The target is a bacterial ketopantoate reductase family protein.

Target sequence: MVNVGINQTSAILRAPYNVFQSVPSSYEWAEATMREVVALSQKIGANLTEEDVASFRPILHNMSPNGKTSMLQDVEAGRKTEVEYLAGTVIELGKKYGVSTPINEQLYKIIRIMEDMKTH

Starting nanobody, numbered sequentially along the chain: QVQLVESGGGLVQPGRSLRLSCAASGYDFKDELMAWYRQAPGKQRELVASIAADIIIKYADSVKGRFTISRDNGKNTVYLQMNSLKPEDTAVYYCNVKEKNYWGQGTQVTVSS

Predicted starting complex, target first:
Amino acid sequence: MVNVGINQTSAILRAPYNVFQSVPSSYEWAEATMREVVALSQKIGANLTEEDVASFRPILHNMSPNGKTSMLQDVEAGRKTEVEYLAGTVIELGKKYGVSTPINEQLYKIIRIMEDMKTH
Amino acid sequence: QVQLVESGGGLVQPGRSLRLSCAASGYDFKDELMAWYRQAPGKQRELVASIAADIIIKYADSVKGRFTISRDNGKNTVYLQMNSLKPEDTAVYYCNVKEKNYWGQGTQVTVSS
Repeated sequence: MVNVGINQTSAILRAPYNVFQSVPSSYEWAEATMREVVALSQKIGANLTEEDVASFRPILHNMSPNGKTSMLQDVEAGRKTEVEYLAGTVIELGKKYGVSTPINEQLYKIIRIMEDMKTH
Repeated sequence: QVQLVESGGGLVQPGRSLRLSCAASGYDFKDELMAWYRQAPGKQRELVASIAADIIIKYADSVKGRFTISRDNGKNTVYLQMNSLKPEDTAVYYCNVKEKNYWGQGTQVTVSS
């Protein structure tokens, strides 16, 4: 869940962890992204909650400020990202279980565009 | 025939680590909600951790920060990495597929000085 929220938004923003530590709207966007996974978990029976989303905040504040997510590192290196295994998976499961995933759909599209721009 | 086989249990001192494995056969569980449960003597079976699709992971409060659930879809196997083990973690640990109500036979974990 945290990777779905943080990795994907960090890749789009080109943001190391300090952005999420110091810019409230960046972390709020990551949390909104994670909430689609929470809704999906309720349909699957895994029963994630807002408490699970909130539990990642102290972990993030303890990360090295100049540290970068693995997805941001892939983007900077011009490598294919794991977007299919993050947003792609959320979208696929959302279709299967009847859960709306509009934030992950946009993140998927943006990251795919970023990847495809590298090959043109 | 569907089988779930747990392994990796044992006797360890407090503060040590164990890694449990749950090998599944006879059914493809890659899209299923897989879980680890535990049962101490005289107590009800309780959820320890669950995983679906590597992005939907839940932990019991008593194990958060100490235990990590993961899966290897290529091996049809679910793992439970248990760090900083405490005497209260002593139990038989069971692997489960939630929607199918399939259970393994369990593996004993004993944490004692």

All structures and effects on binding described here are computed predictions, not experimental measurements.

## Step 1: Positions 55 and 98

How does the starting nanobody respond to I55S in CDR2 and K98R in CDR3?

Result: The variant underperforms badly in silico. Binder S55 keeps a backbone hydrogen bond to target M1 but loses isoleucine's packing against target V4, T89 and V90, probably being too small and polar for that patch. Binder R98 gives up lysine's faint contact with target G45.

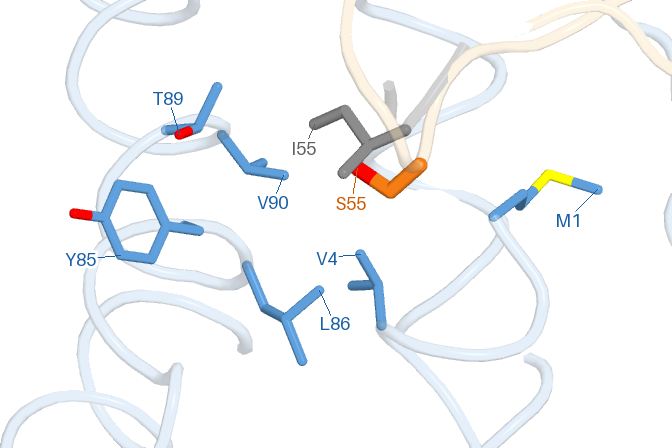
Binder I55S near target M1, V4, T89 and V90, with the old side chain gray, the new one orange and target residues blue. Here and below, any dashes link polar atoms that lie close in one sampled model; a bond that most other predictions lack is treated as absent in the text.

## Step 2: Three CDR2 positions

What do S50N, A52L and I55F do to the starting design?

Result: Together they are predicted to be neutral. Binder N50 hydrogen-bonds to the backbone of target A46, L52 rests against target I44 and L93, and F55 adds target L86. Binder I56 loses target L48, though whether this offsets the gains is unclear. The start remains the current lead.

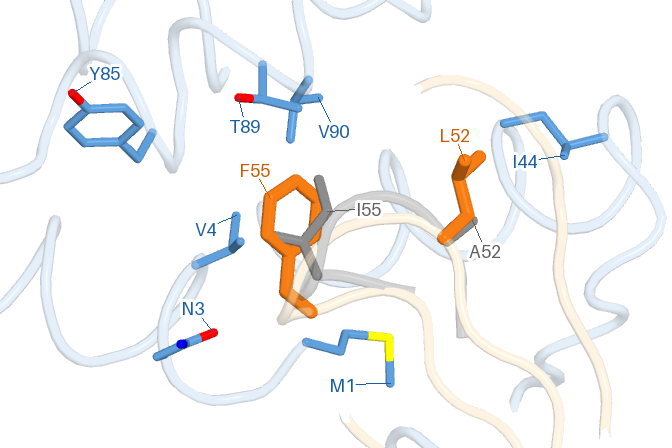
Binder I55F and A52L with target V4, I44, T89 and V90.

## Step 3: Positions 52, 55 and 56

What if A52L and I55F come with I56M instead?

Result: This combination outperforms the start in silico and becomes the current lead. Binder L52 meets target I44 and L93, where alanine only grazed I44, while F55 adds target V37 and L93. Binder M56 keeps target L40 and S41 and trades L48 for I44 and A46. Flexible methionine may fit better beside the enlarged residues, but step 2 also differed at position 50.

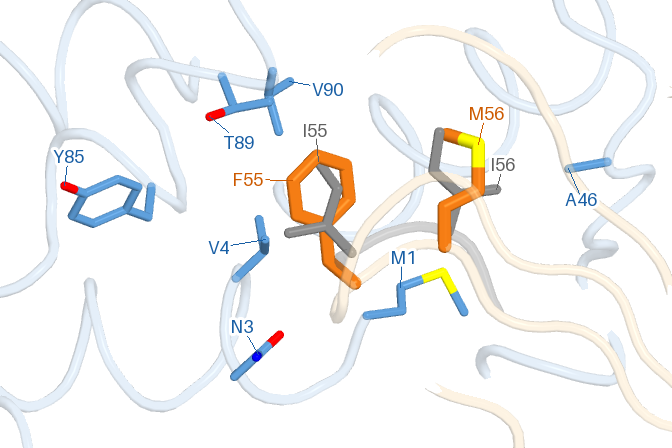
Binder I55F and I56M with target V4, A46, T89 and V90.

## Step 4: Positions 33, 55 and 56

How does the current lead fare with L33I in CDR1, plus F55Q and M56E?

Result: The set is predicted to be strongly deleterious, and no reliable binding arrangement emerges. Polar glutamine and charged glutamate likely suit the largely nonpolar target surface poorly. Replacing binder L33, which lay against target I44, G45 and A46, may also contribute.

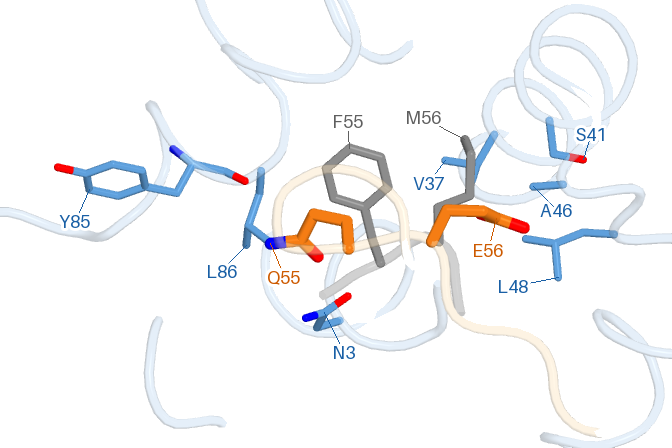
Binder F55Q and M56E, laid onto the earlier pose, near target V37, S41, L48 and L86.

## Step 5: Branched side chains

What follows from L33V, D54V and F55I?

Result: The variant falls far behind the current lead in silico. Binder V33 loses target G45, and I55 gains target L86 but drops V37 and L93. Position 54 stays peripheral. Nonpolar character alone seems insufficient, and the reach of leucine and phenylalanine may matter too.

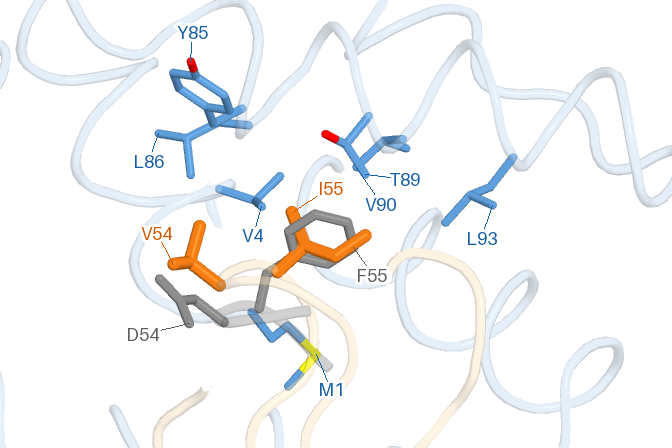
Binder F55I and D54V with target M1, V4, Y85, L86 and L93.

## Step 6: Positions 55 and 58

What happens when F55I is paired with K58N?

Result: The pair is predicted to be deleterious. Binder I55 picks up target L86 but loses V37, T89 and L93. Binder N58 exchanges lysine's salt bridge with target D52 for a hydrogen bond to the target A46 backbone. Binder D54 also approaches the like-charged target E82, so several costs are plausible.

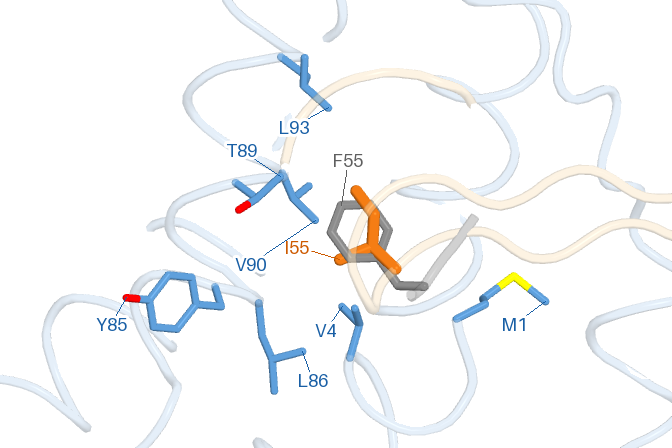
Binder F55I with target V4, L86, T89, V90 and L93.

## Step 7: Positions 31 and 50

How do D31S in CDR1 and S50N affect the current lead?

Result: They are predicted to be beneficial, and both carry forward. Binder S50 only brushed target A46, whereas the longer N50 sits against it and hydrogen-bonds to its backbone. Binder position 31 grazes target K96 before and after. The new bond is a plausible explanation, although S50N is not tested alone and belonged to a neutral set in step 2.

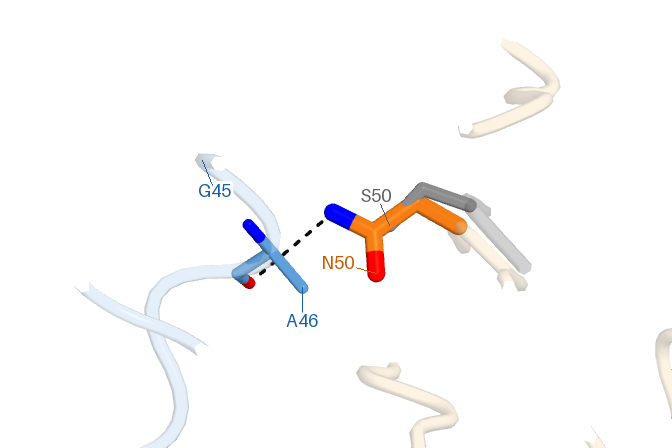
Binder S50N beside target G45 and A46.

## Step 8: Positions 31, 52 and 55

What is the effect of S31G, L52Y and F55L?

Result: The design underperforms by a wide margin in silico. Binder L55 keeps the backbone bond to target M1 and packing with T89, but loses V4, V37, L86, V90 and L93. Binder Y52 reaches the same partners as leucine, and G31 has no lasting contact. Poorer filling of the patch around position 55 is the likeliest cause.

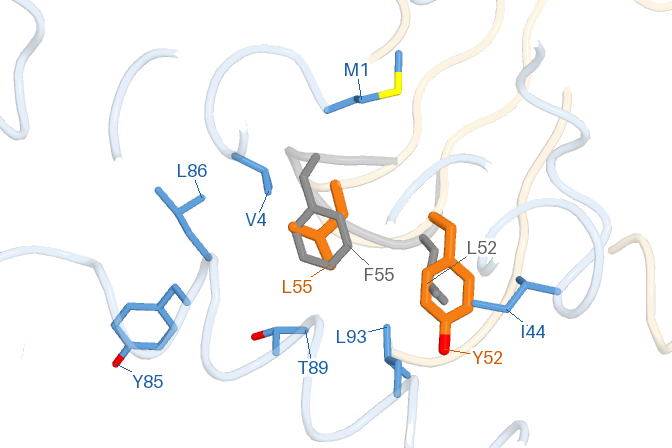
Binder F55L and L52Y with target V4, I44, T89 and L93.

## Step 9: Two reversions

What if N50S and F55I restore the original residues?

Result: The reversions are predicted to be deleterious. Binder S50 loses the bond to target A46, and I55 no longer reaches target V37 or L93. New contacts, from binder M56 to target V37 and L48 and from binder E99 to target Y97, apparently do not compensate.

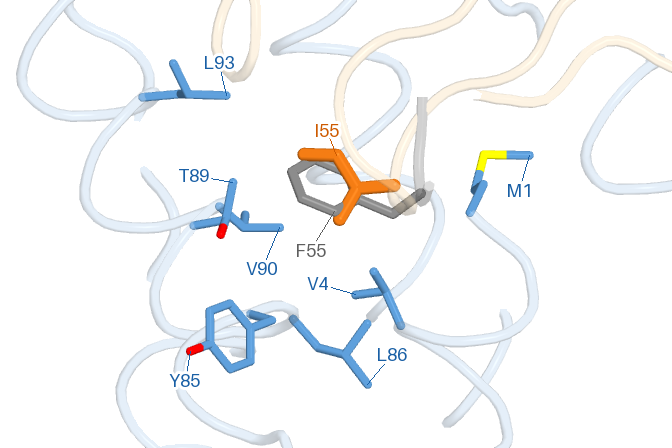
Binder F55I among target V4, L86, T89, V90 and L93.

## Step 10: Positions 33, 54 and 56

Where do L33Y, D54S and M56F take the design?

Result: It underperforms heavily in silico. The nanobody shifts, losing the hydrogen bonds from binder N50 to target A46 and from binder F55 to target M1. Binder F56 adds target V37 and L48, and salt bridges form to target E92 and K96, but binder Y33 only skims target A46 and S54 has no stable partner. The added rings may be too bulky for the earlier fit.

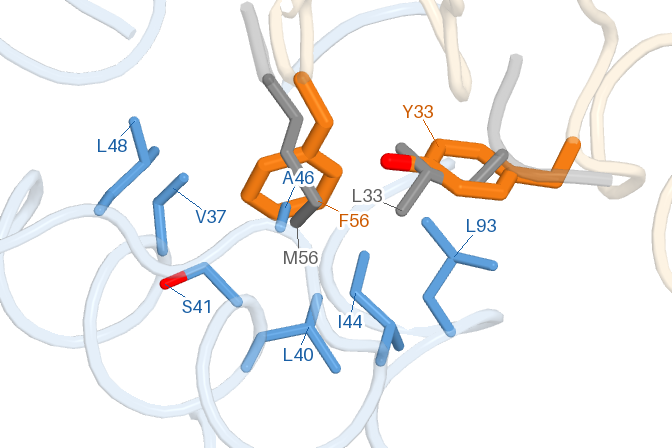
Binder M56F and L33Y with target L40, S41, I44, A46 and L48.

## Step 11: Positions 33 and 54

How do L33K and D54T compare with the current lead?

Result: A strongly deleterious effect is predicted, with no dependable placement of the nanobody. Binder D54 had only glancing contact with target M1 and N3, so suspicion falls on K33, which brings a charge where leucine covered target I44, G45 and A46.

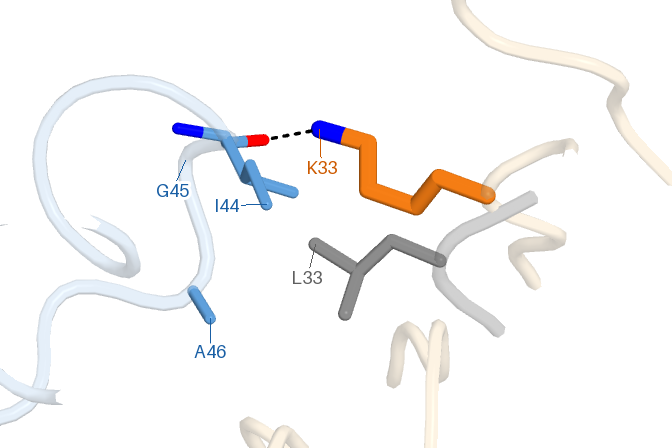
Binder L33K near target I44, G45 and A46.

## Step 12: Leucine to isoleucine

What changes with L33I and L52I?

Result: These swaps are predicted to be highly deleterious. Both binder isoleucines contact only target I44, with position 33 losing target G45 and A46 and position 52 losing target L93. Binder N50 also loses its bond to target A46. Isoleucine branches closer to the backbone than leucine, which may spoil the fit despite their equal size.

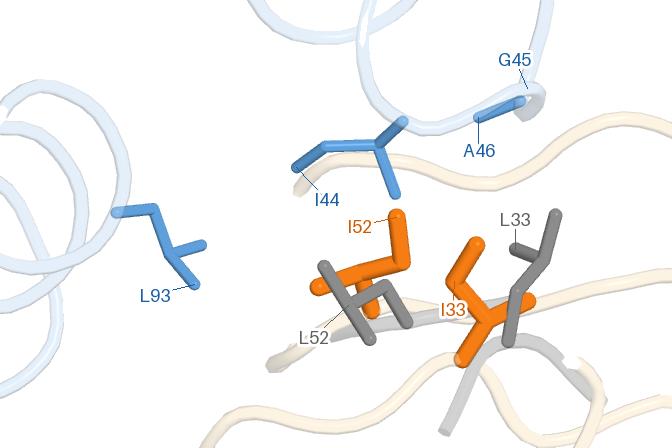
Binder L52I and L33I with target I44, G45, A46 and L93.

## Step 13: Hydroxyl groups

What do F55T and M56Y do at the interface?

Result: The variant greatly underperforms in silico, and its position on the target is uncertain. Threonine probably cannot fill phenylalanine's hydrophobic site, while tyrosine may crowd the space binder M56 occupied beside target L40, S41, I44 and A46.

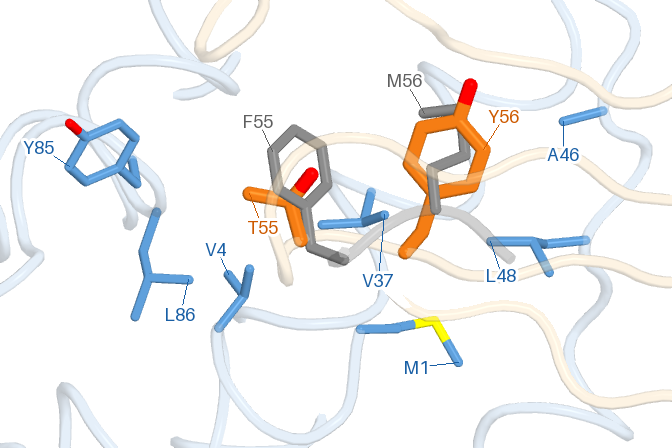
Binder F55T and M56Y near target V4, V37, A46, L48 and L86.

## Step 14: Positions 55, 57 and 58

How does the design respond to F55E, I57T and K58L?

Result: The prediction is strongly deleterious, with no trustworthy complex. Binder E55 would put a charge among nonpolar target residues, and L58 cannot form a salt bridge with target D52. Either could matter more than replacing binder I57, which only brushed target L48.

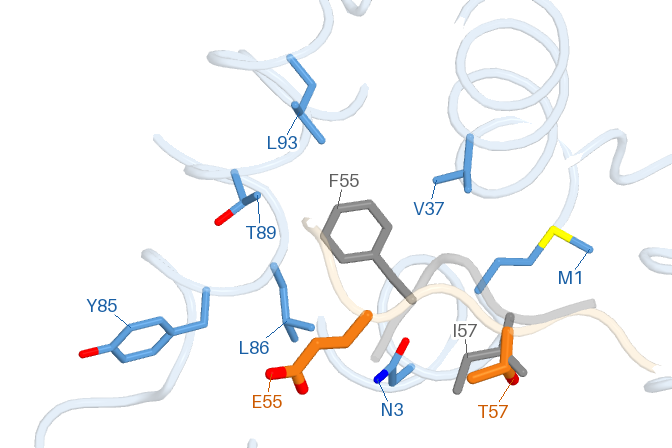
Binder F55E and I57T, laid onto the earlier pose, near target V37, L86, T89 and L93.

## Step 15: Neighbors in CDR2

What comes of L52M and A53V?

Result: The pair outperforms the current lead in silico and replaces it. Binder M52 keeps target I44, though both it and binder F55 lose target L93. Binder V53 lightly touches target T89 and L93, where alanine had no steady partner, and binder K98 settles against target G45. These small shifts do not clearly explain the gain.

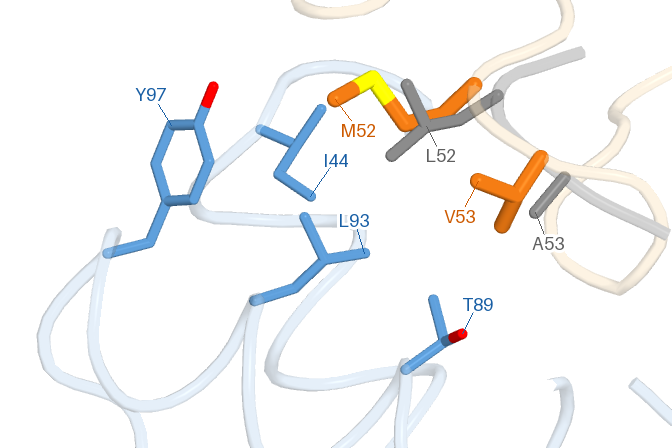
Binder L52M and A53V with target I44, T89, L93 and Y97.

## Step 16: Positions 50 and 55

How do N50S and F55I behave alongside binder M52 and V53?

Result: Here they are predicted to be strongly deleterious. Binder S50 again loses the bond to target A46, and I55 gives up target V37 and L86. As in step 9, the N50 and F55 pair appears valuable, although their separate shares are unresolved.

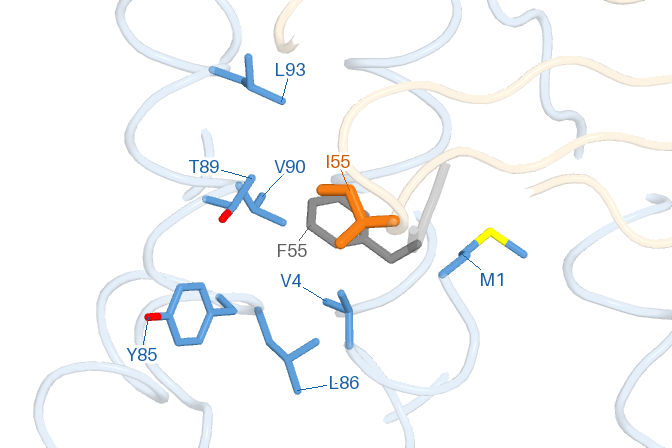
Binder F55I beside target V4, L86, T89 and V90.

## Step 17: CDR1 and CDR3

What happens with S31D, L33S and K98F?

Result: The design underperforms severely in silico and finds no convincing pose. Binder L33 and K98 both lay against target G45, with L33 also covering A46. Shrinking one and making the other aromatic may disrupt that fit. Binder D31 seems a less likely cause, since earlier leads carried it.

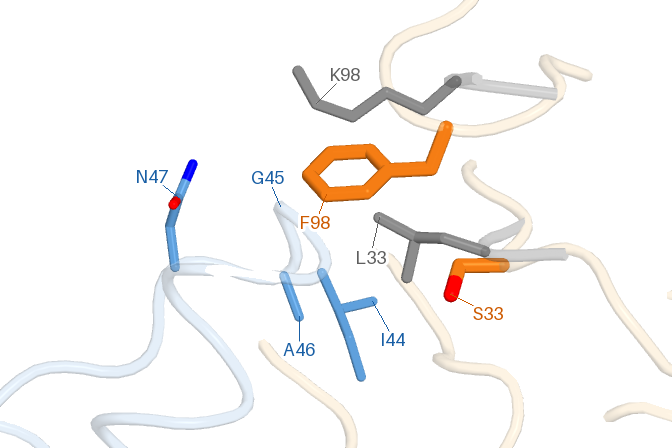
Binder L33S and K98F, laid onto the earlier pose, near target I44, G45, A46 and N47.

## Step 18: Positions 55 and 58

What is the outcome of F55L with K58N?

Result: This pair is predicted to be very deleterious. Binder L55 loses target V37 and V90. Binder N58 hydrogen-bonds to the backbone of target A46 and N47 but gives up the salt bridge to target D52. The new bonds apparently cannot replace the lost packing and charge pairing.

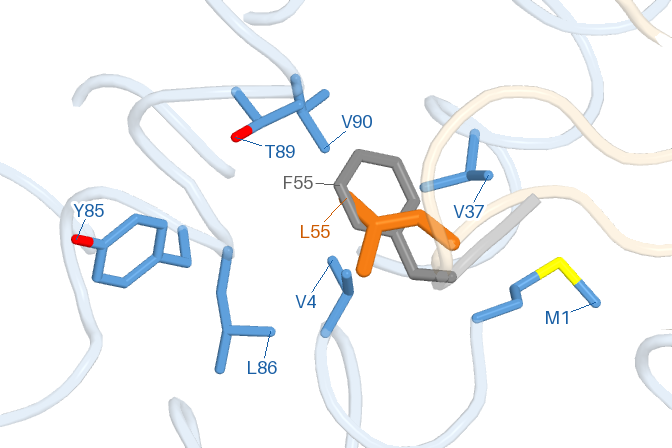
Binder F55L with target V4, V37, L86, T89 and V90.

## What the predictions favor

The best design comes from step 15 and carries D31S, S50N, A52M, A53V, I55F and I56M. It far outperforms the start in silico, with a confidently modelled interface.

Final sequence: QVQLVESGGGLVQPGRSLRLSCAASGYDFKSELMAWYRQAPGKQRELVANIMVDFMIKYADSVKGRFTISRDNGKNTVYLQMNSLKPEDTAVYYCNVKEKNYWGQGTQVTVSS

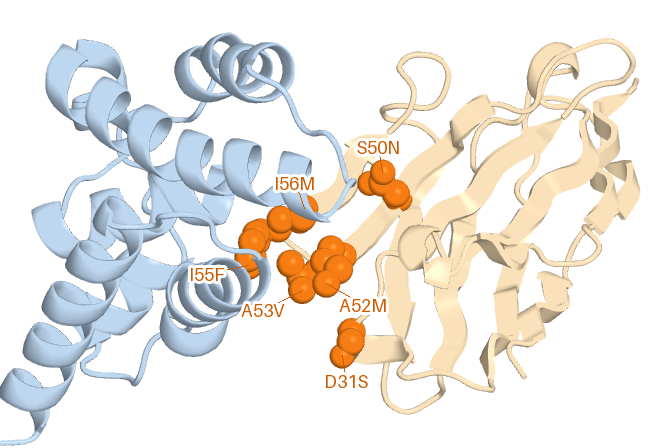
The final complex, with the target pale blue, the binder pale orange and side chains that differ from the start as orange spheres.

The predictions favor a mostly hydrophobic interface built on CDR2. Binder position 55 suits phenylalanine, which covers target V4, V37, L86, T89 and V90 while its backbone bonds to target M1. Flexible, nonpolar methionines suit binder position 56, against target L40, S41, I44 and A46, and position 52, against target I44, with valine beside it at 53. Leucine is preferred at binder position 33, over target G45 and A46.

The favored polar anchors are binder N50, bonded to the target A46 backbone, and binder K58, paired with target D52. Binder K98 adds a contact with target G45.

Because the mutations come in groups, each individual preference is an inference. With that caution, the predictions argue against smaller or polar residues at binder position 55, charged or aromatic ones at 56, replacing L33 or K58, and accepting new contacts at the expense of the hydrogen bonds to target M1 and A46.